Client: The target is a bacterial polymer-forming cytoskeletal protein, possibly a single domain of it: MQPSIGPESQKFSLFGKGSKIKGTFYLKGVTRLSSIVEGEIIMEDDEDLSIEREGEVKGLIKCFNLNIYGKLEGEIEARGKVTIYPSATFLGKINAQSISIHPGAQINMEGHTLL

The starting nanobody is: DVQLVESGGGLVQAGGSLRVSCAASGRTSSIFVVGWFRQAPGKEREFVAAIFWSGGITYYADSVKGRFTISRDSAKNTVYLQMNSLKPEDTAVYYCAAILKGRFVRLGDEKDYDYWGQGTQVTVSS

A model of the two together, with the target as the first chain:
């Protein structure tokens, strides 16, 4: 049985900036992560998920829309749009309905749109 | 090991359209991204648009978003830049460039592009 530990389902992180948490997180509501997460983040609704500039995620993200301002390493399975902002660093794979990458983003990735 | 050849530049009136092409040859399976840059007289070269070689994800500078469309014909190893609603400030030499797989890159940073074409002149008259 995987523990379900939700950082923040609201507008701020449940844990302080720079906190390191590990596990599988099942989340609802607009979510902004400023902590360091290793594991799986699963959005159970179609609300936006954002990895803030101070946030780092290593692992798997399943979501609708994803905004990346911080560091993400791993796999993204988005049913909507993934946006990679200028401050972001991304390593891994993206499957999404659409992918938007802004100038300045540092990327090393494979990306597939769901067509 | 990758060669890039631009074509399709020319003279066009403001408000008009033009399509430029970038044909890639050589070790094209190693290409990660093809981008377009432009350099106006007396200005630094600036990013215009990029497309992922596989998957077709596109990426645009704000100054051309909504007016320019980048696309790829994988059967011909060719990338196109369709330029609509052209303005005199779009006048420049347009260069295509390619990034190879295997490292972190910034798509808008010309220093991360490994191979460059010789450029094609686009002139927009008022």
């Amino acid at each position: 049985m995987q523990p379900s530990i939700g950082p923040e389902s609201q507008k701020f992180s449940l844990f302080g900036k720079g906190s390191k948490i590990k596990g599988t997180f099942y989340l609802k509501g607009v979510t902004r992560l400023s902590s360091i997460v290793e594991g799986e983040i699963i959005m159970e609704d179609d609300e936006d998920l954002s990895i803030e500039r101070e946030g780092e995620v290593k692992g798997l993200i399943k979501c609708f829309n994803l905004n990346i301002y911080g560091k993400l390493e791993g796999e993204i399975e988005a049913r909507g749009k993934v946006t990679i902002y200028p401050s972001a660093t991304f390593l891994g794979k993206i499957n999404a309905q659409s992918i938007s990458i802004h100038p300045g983003a540092q990327i090393n990735m494979e990306g597939h749109t769901l067509l | 090991d990758v060669q890039l050849v631009e074509s399709g530049g020319g003279l066009v009136q403001a408000g008009g359209s033009l399509r430029v092409s970038c044909a890639a040859s050589g070790r094209t399976s190693s290409i990660f991204v093809v981008g377009w840059f432009r350099q106006a007289p007396g200005k630094e070269r600036e990013f215009v648009a990029a497309i992922f070689w596989s998957g077709g994800i596109t990426y645009y500078a704000d100054s051309v978003k909504g007016r320019f469309t980048i696309s790829r014909d994988s059967a011909k190893n060719t990338v196109y830049l369709q330029m609509n609603s052209l303005k005199p400030e779009d006048t420049a030499v347009y260069y295509c460039a390619a990034i190879l797989k295997g490292r972190f890159v910034r798509l808008g940073d010309e220093k991360d592009y490994d191979y460059w074409g010789q450029g094609t002149q686009v002139t927009v008259s008022s």

Where do they meet?

Consultant: Numbering each chain sequentially, the binder's CDR2 and CDR3, plus Phe32 in CDR1, meet the target's strands and loop around Thr89 to Leu91 and Ile99 to Thr113. All structures and binding effects here are computed, not measured.

Client: True or false: the replacement F32V strengthens binding.

Consultant: False; predicted binding gets weaker. CDR1's Phe32 rests against target Met109, and with valine no reliable pose emerges. The shorter side chain may not reach.

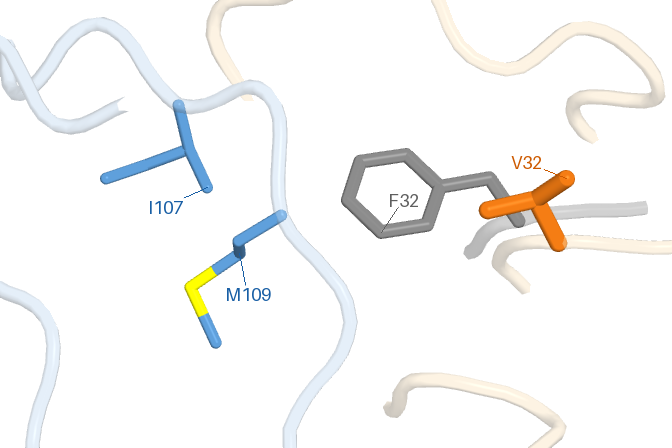
F32V beside target Ile107 and Met109, with the old side chain gray, the new one orange and target residues blue. Here and below, any dashes link polar atoms that lie close in one sampled model; the discussion ignores those that don't recur across predictions.

Client: Hypothetically, would F52L make binding worse or better?

Consultant: Better, by prediction, so it becomes the running best. In CDR2, Phe52 touches target Ile101, Ile107 and Met109, while leucine keeps only Met109. Losing contacts doesn't explain a gain, though an aliphatic side chain may fit more easily.

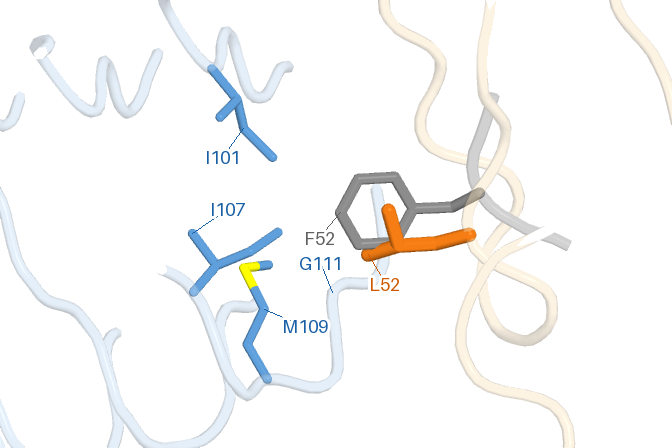
F52L with target Ile101, Ile107, Met109 and Gly111.

Client: Does S54G/Y59W leave binding unchanged?

Consultant: No, predicted binding drops sharply. In CDR2, Ser54 grazes target Gly111 and His112, and Tyr59 lies against target Ile101, His102 and Pro103. The variant has no dependable pose; glycine's flexibility or tryptophan's bulk could be responsible.

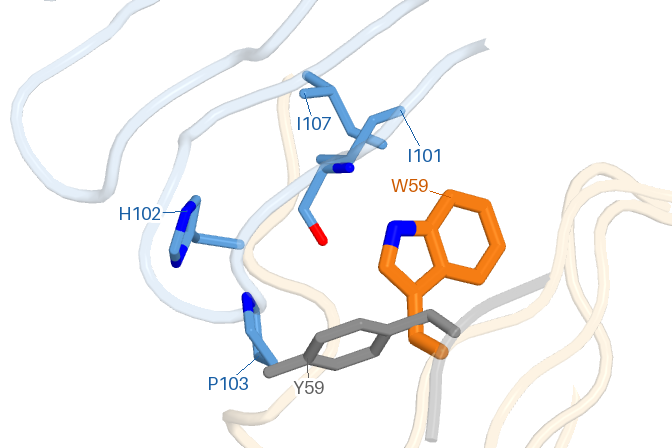
Y59W with target Ile101, His102, Pro103 and Ile107.

Client: True or false: S54N/F104H strengthens binding.

Consultant: False; modelled binding is much weaker, with no convincing pose. CDR3's Phe104 covers target Thr89 to Leu91 and Gln106 to Asn108. Polar histidine may suit that partly hydrophobic patch poorly, but Asn54 could contribute too.

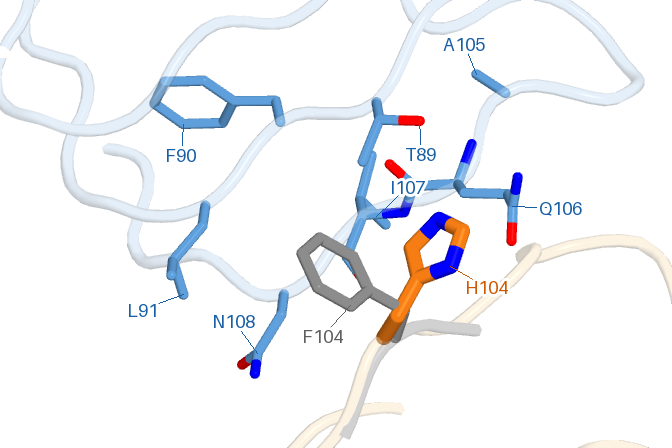
F104H, laid onto the earlier pose, near target Thr89 to Leu91 and Ala105 to Asn108.

Client: Would Y59W/V105L make binding worse or better?

Consultant: Far worse in the model, which cannot place the binder confidently. CDR3's Val105 forms a backbone-to-backbone hydrogen bond with target Ile107, which leucine could in principle keep. Trp59 is suspect again, but never appears alone.

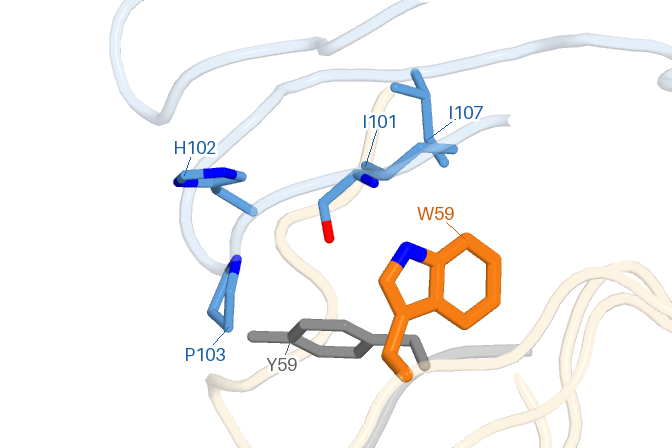
Y59W near target Ile101 to Pro103 and Ile107.

Client: Does L52P leave binding unchanged?

Consultant: No, computed binding falls steeply. Leu52 leans on target Met109, whereas proline yields no trustworthy pose. It restricts the backbone and lacks an amide hydrogen, so it may distort CDR2.

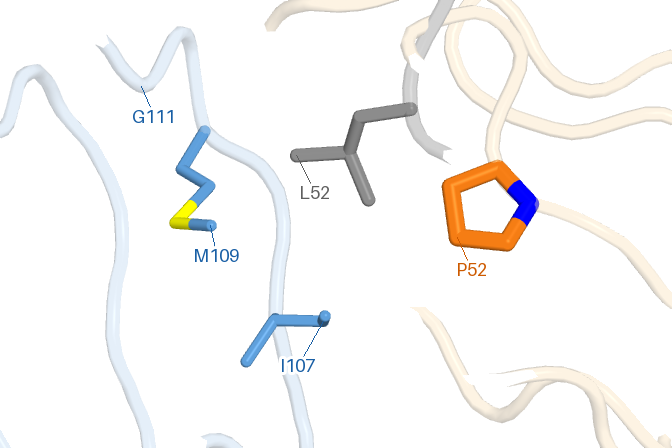
L52P with target Ile107, Met109 and Gly111.

Client: True or false: I99A/F104L strengthens binding.

Consultant: True, predicted binding improves, and this is now the running best. Binder position 99, in CDR3, makes no lasting contact either way. Leu104 keeps target Thr89, Gln106 and Ile107, giving up Phe90, Leu91 and Asn108. Meanwhile, binder Leu100 and Arg103 gain backbone hydrogen bonds to target Asn108. The smaller residues may let the loop settle, though neither can be credited alone.

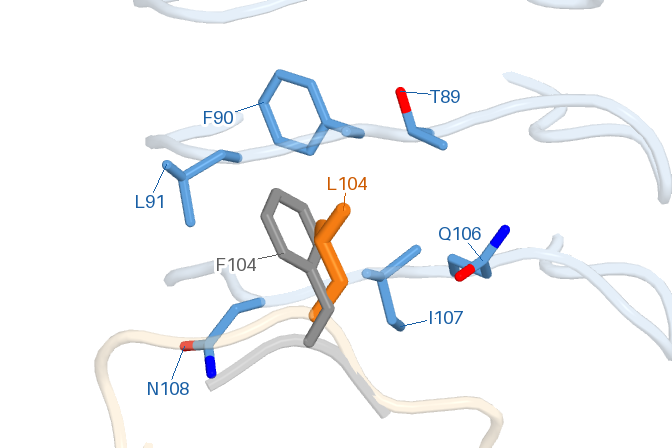
F104L with target Thr89 to Leu91 and Gln106 to Asn108.

Client: Would S54W/V105S make binding worse or better?

Consultant: Much worse, as predicted, and the pose becomes uncertain. Tryptophan may crowd the spot where Ser54 brushes target Glu110 to His112. Serine, less strand-favoring than valine, may loosen Val105's backbone pairing with target Ile107.

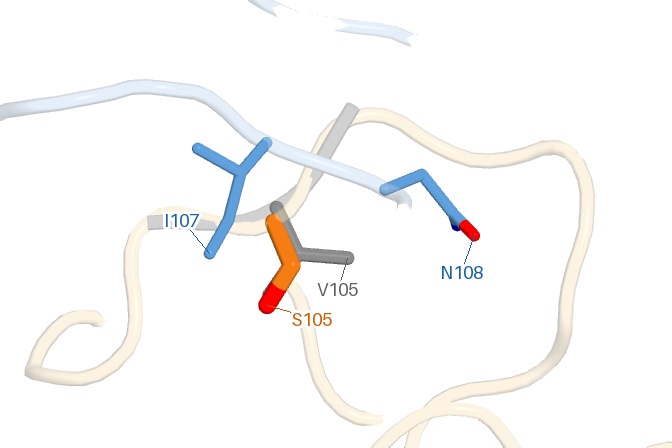
V105S, laid onto the earlier pose, with target Ile107 and Asn108.

Client: Does K111E leave binding unchanged?

Consultant: Yes, essentially unchanged in the prediction, so the running best stays. Neither lysine nor glutamate at this CDR3 position steadily touches the target, which probably explains why reversing the charge matters little.

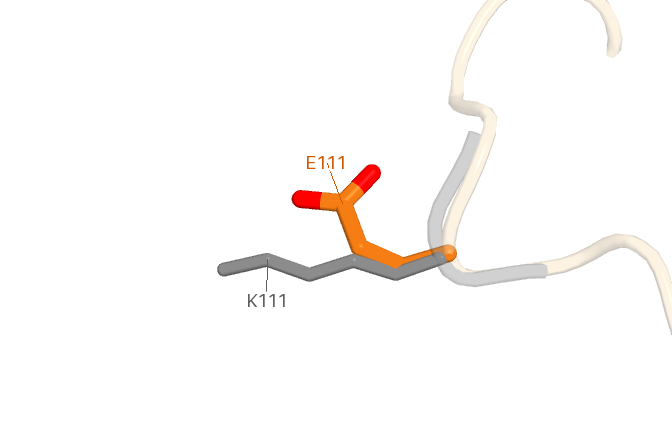
K111E, with no target residue close enough to draw.

Client: True or false: Y59H/L107I strengthens binding.

Consultant: False; expected binding is far weaker. His59 keeps Tyr59's contact with target Pro103. In CDR3, Leu107 touches target Ile101 and Ile107, but isoleucine reaches only the latter. That lost hydrophobic packing may matter, as may the smaller, more polar ring at 59.

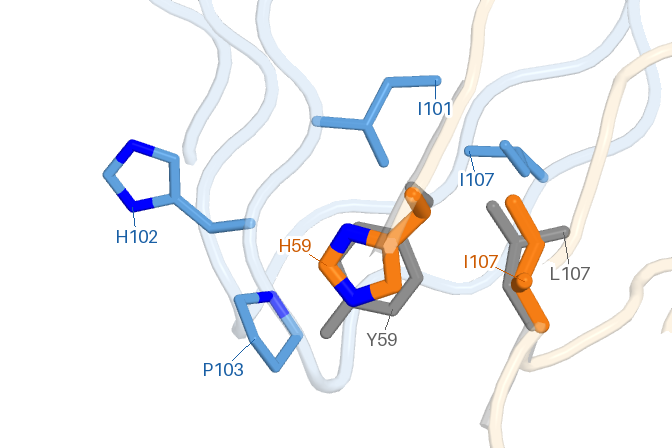
Y59H/L107I with target Ile101 to Pro103 and Ile107.

Client: Would G55Y/V105L make binding worse or better?

Consultant: Considerably worse by computation, leaving no credible pose. CDR2's Gly55 skims target Gly111, where a tyrosine ring may not fit. Leu105 could also disturb the backbone bond to target Ile107.

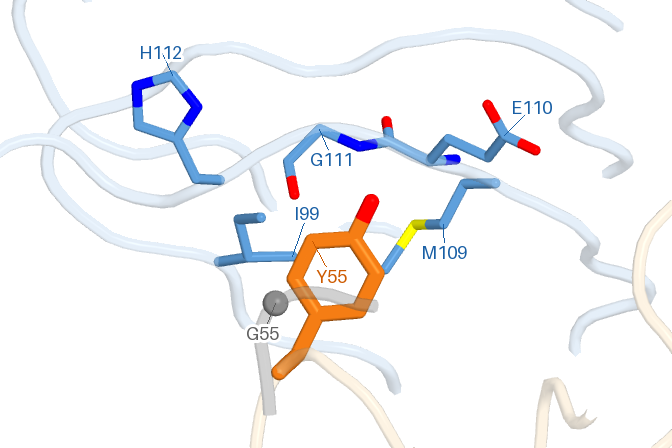
G55Y with target Ile99 and Met109 to His112.

Client: Does G102L leave binding unchanged?

Consultant: No, predicted binding goes down a long way. CDR3's Gly102 lightly touches target Leu91 and Asn108. Leucine grazes only Asn108, while binder Tyr59 picks up target Ile101. These small shifts hardly explain the drop; perhaps the loop needs glycine's backbone freedom.

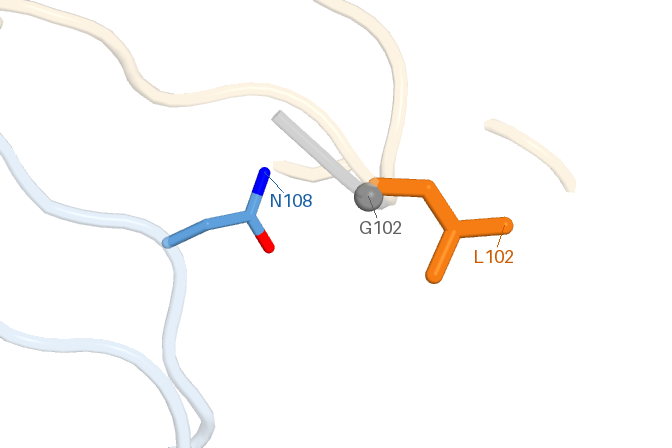
G102L beside target Asn108.

Client: True or false: L104Y/V105W strengthens binding.

Consultant: False; modelled binding weakens greatly, and no pose is reliable. Leu104 sits against target Thr89, Gln106 and Ile107, while Val105 pairs with that isoleucine's backbone. Neighboring large rings may hold CDR3 off the strand, although phenylalanine is accommodated at 104 in earlier rounds.

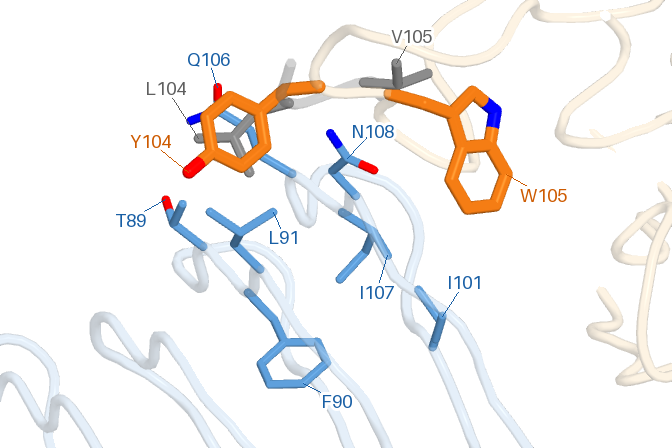
L104Y/V105W with target Thr89 to Leu91, Ile101 and Gln106 to Asn108.

Client: Would L100V/L107Q make binding worse or better?

Consultant: Far worse in the prediction, without a settled pose. Valine might shift binder Leu100's backbone bond to target Asn108. Glutamine replaces binder Leu107 with a polar amide, a likely mismatch for target Ile101 and Ile107.

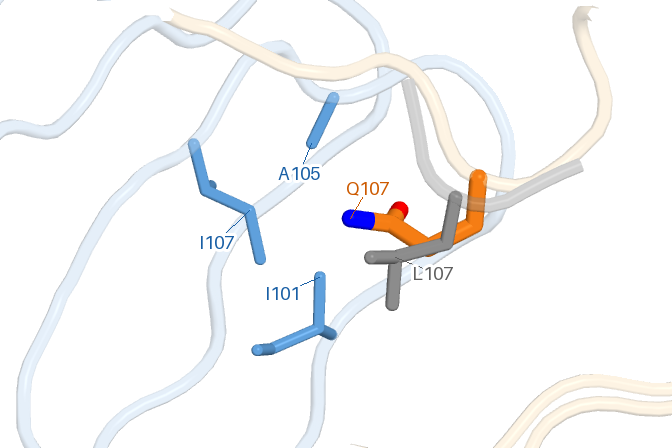
L107Q with target Ile101, Ala105 and Ile107.

Client: Does L52I/S54E leave binding unchanged?

Consultant: No, predicted binding goes up, making this the running best. Ile52 keeps target Met109. Where Ser54 only brushes the strand, Glu54 packs against target Glu110 and bonds backbone to backbone with target Gly111. Binder Tyr59 also gains target Ile101. The glutamates share a charge, so packing and backbone pairing are likelier explanations than electrostatics, though the replacements' shares are unknown.

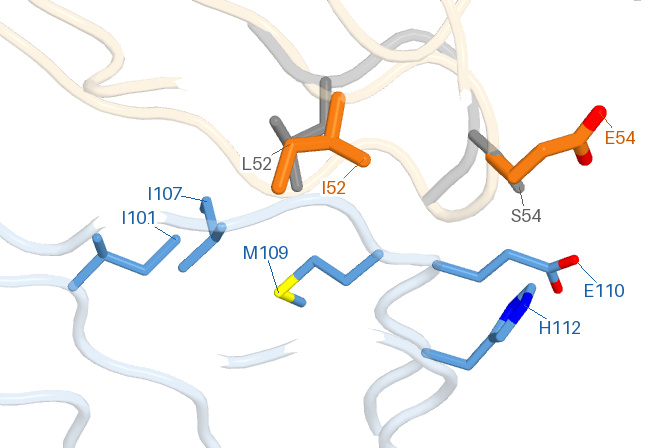
L52I/S54E with target Ile101, Ile107, Met109, Glu110 and His112.

Client: True or false: I52G/E54S strengthens binding.

Consultant: False; computed binding is much weaker. Gly52 loses target Met109, and Ser54 merely grazes target Gly111, without the backbone bond or Glu110 contact. Binder Ile57 shifts from target Gly111 to Met109, while Tyr59 and Leu104 lose target Ile101 and Leu91, respectively. Since earlier running bests carry Ser54, removing the side chain at 52 probably matters substantially.

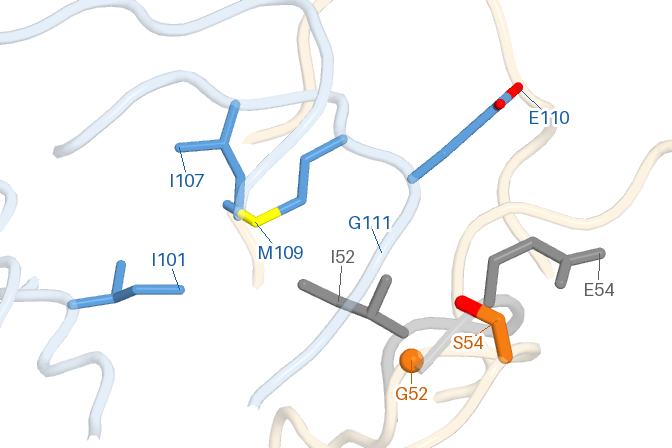
I52G/E54S with target Ile101, Ile107 and Met109 to Gly111.

Client: Would L100F/L104S make binding worse or better?

Consultant: Much worse, the model predicts. Phe100 preserves the backbone bond to target Asn108. Leu104, by now packed against target Thr89, Leu91, Gln106 and Ile107, becomes a serine that scarcely reaches them. Lost hydrophobic cover is plausible, though Phe100 may contribute.

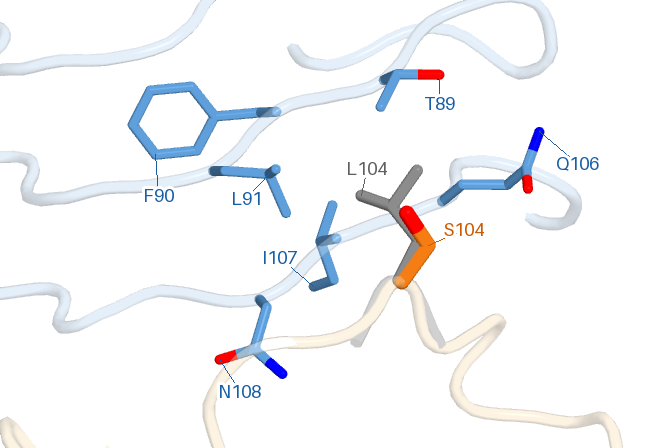
L104S with target Thr89 to Leu91 and Gln106 to Asn108.

Client: Which design is best overall?

Consultant: The one carrying F52I/S54E/I99A/F104L, with a confidently modelled interface and far better predicted binding than the start: DVQLVESGGGLVQAGGSLRVSCAASGRTSSIFVVGWFRQAPGKEREFVAAIIWEGGITYYADSVKGRFTISRDSAKNTVYLQMNSLKPEDTAVYYCAAALKGRLVRLGDEKDYDYWGQGTQVTVSS

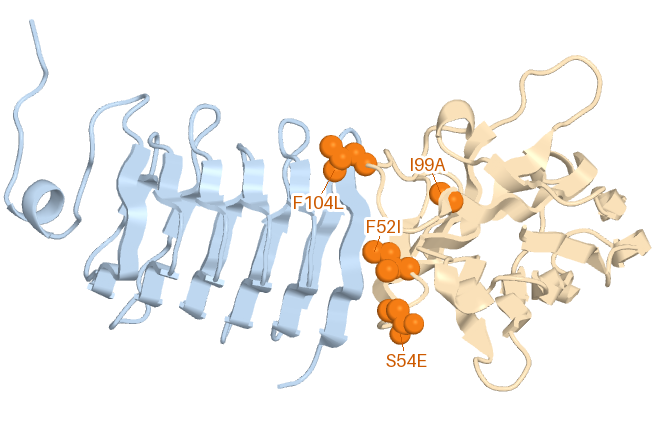
The final complex, target pale blue and binder pale orange, with side chains that differ from the start as orange spheres.

Client: What does this target want from a binder?

Consultant: The predictions favor hydrophobic packing plus backbone hydrogen bonds. On the binder, that means Phe32 and a medium aliphatic residue at 52 against target Met109, Leu104 over target Thr89 and Leu91, and Leu107 against target Ile101 and Ile107. Binder Tyr59 covers target Ile101 and Pro103. Binder Ile57 and Arg106, never varied, meet target Ile99 and the Gly104 loop, respectively.

The favored backbone bonds join binder Glu54 to target Gly111, binder Val105 to target Ile107, and binder Leu100, Gly102 and Arg103 to target Asn108. Ala99 accompanies that CDR3 arrangement without steady target contact.

The predictions disfavor binder Val32, Pro52 and Leu102. With less certainty, because these come from paired replacements, they advise against glycine at 52, polar residues at 104 or 107, large rings at 54 or 55, and replacing Tyr59, Val105 or Leu107.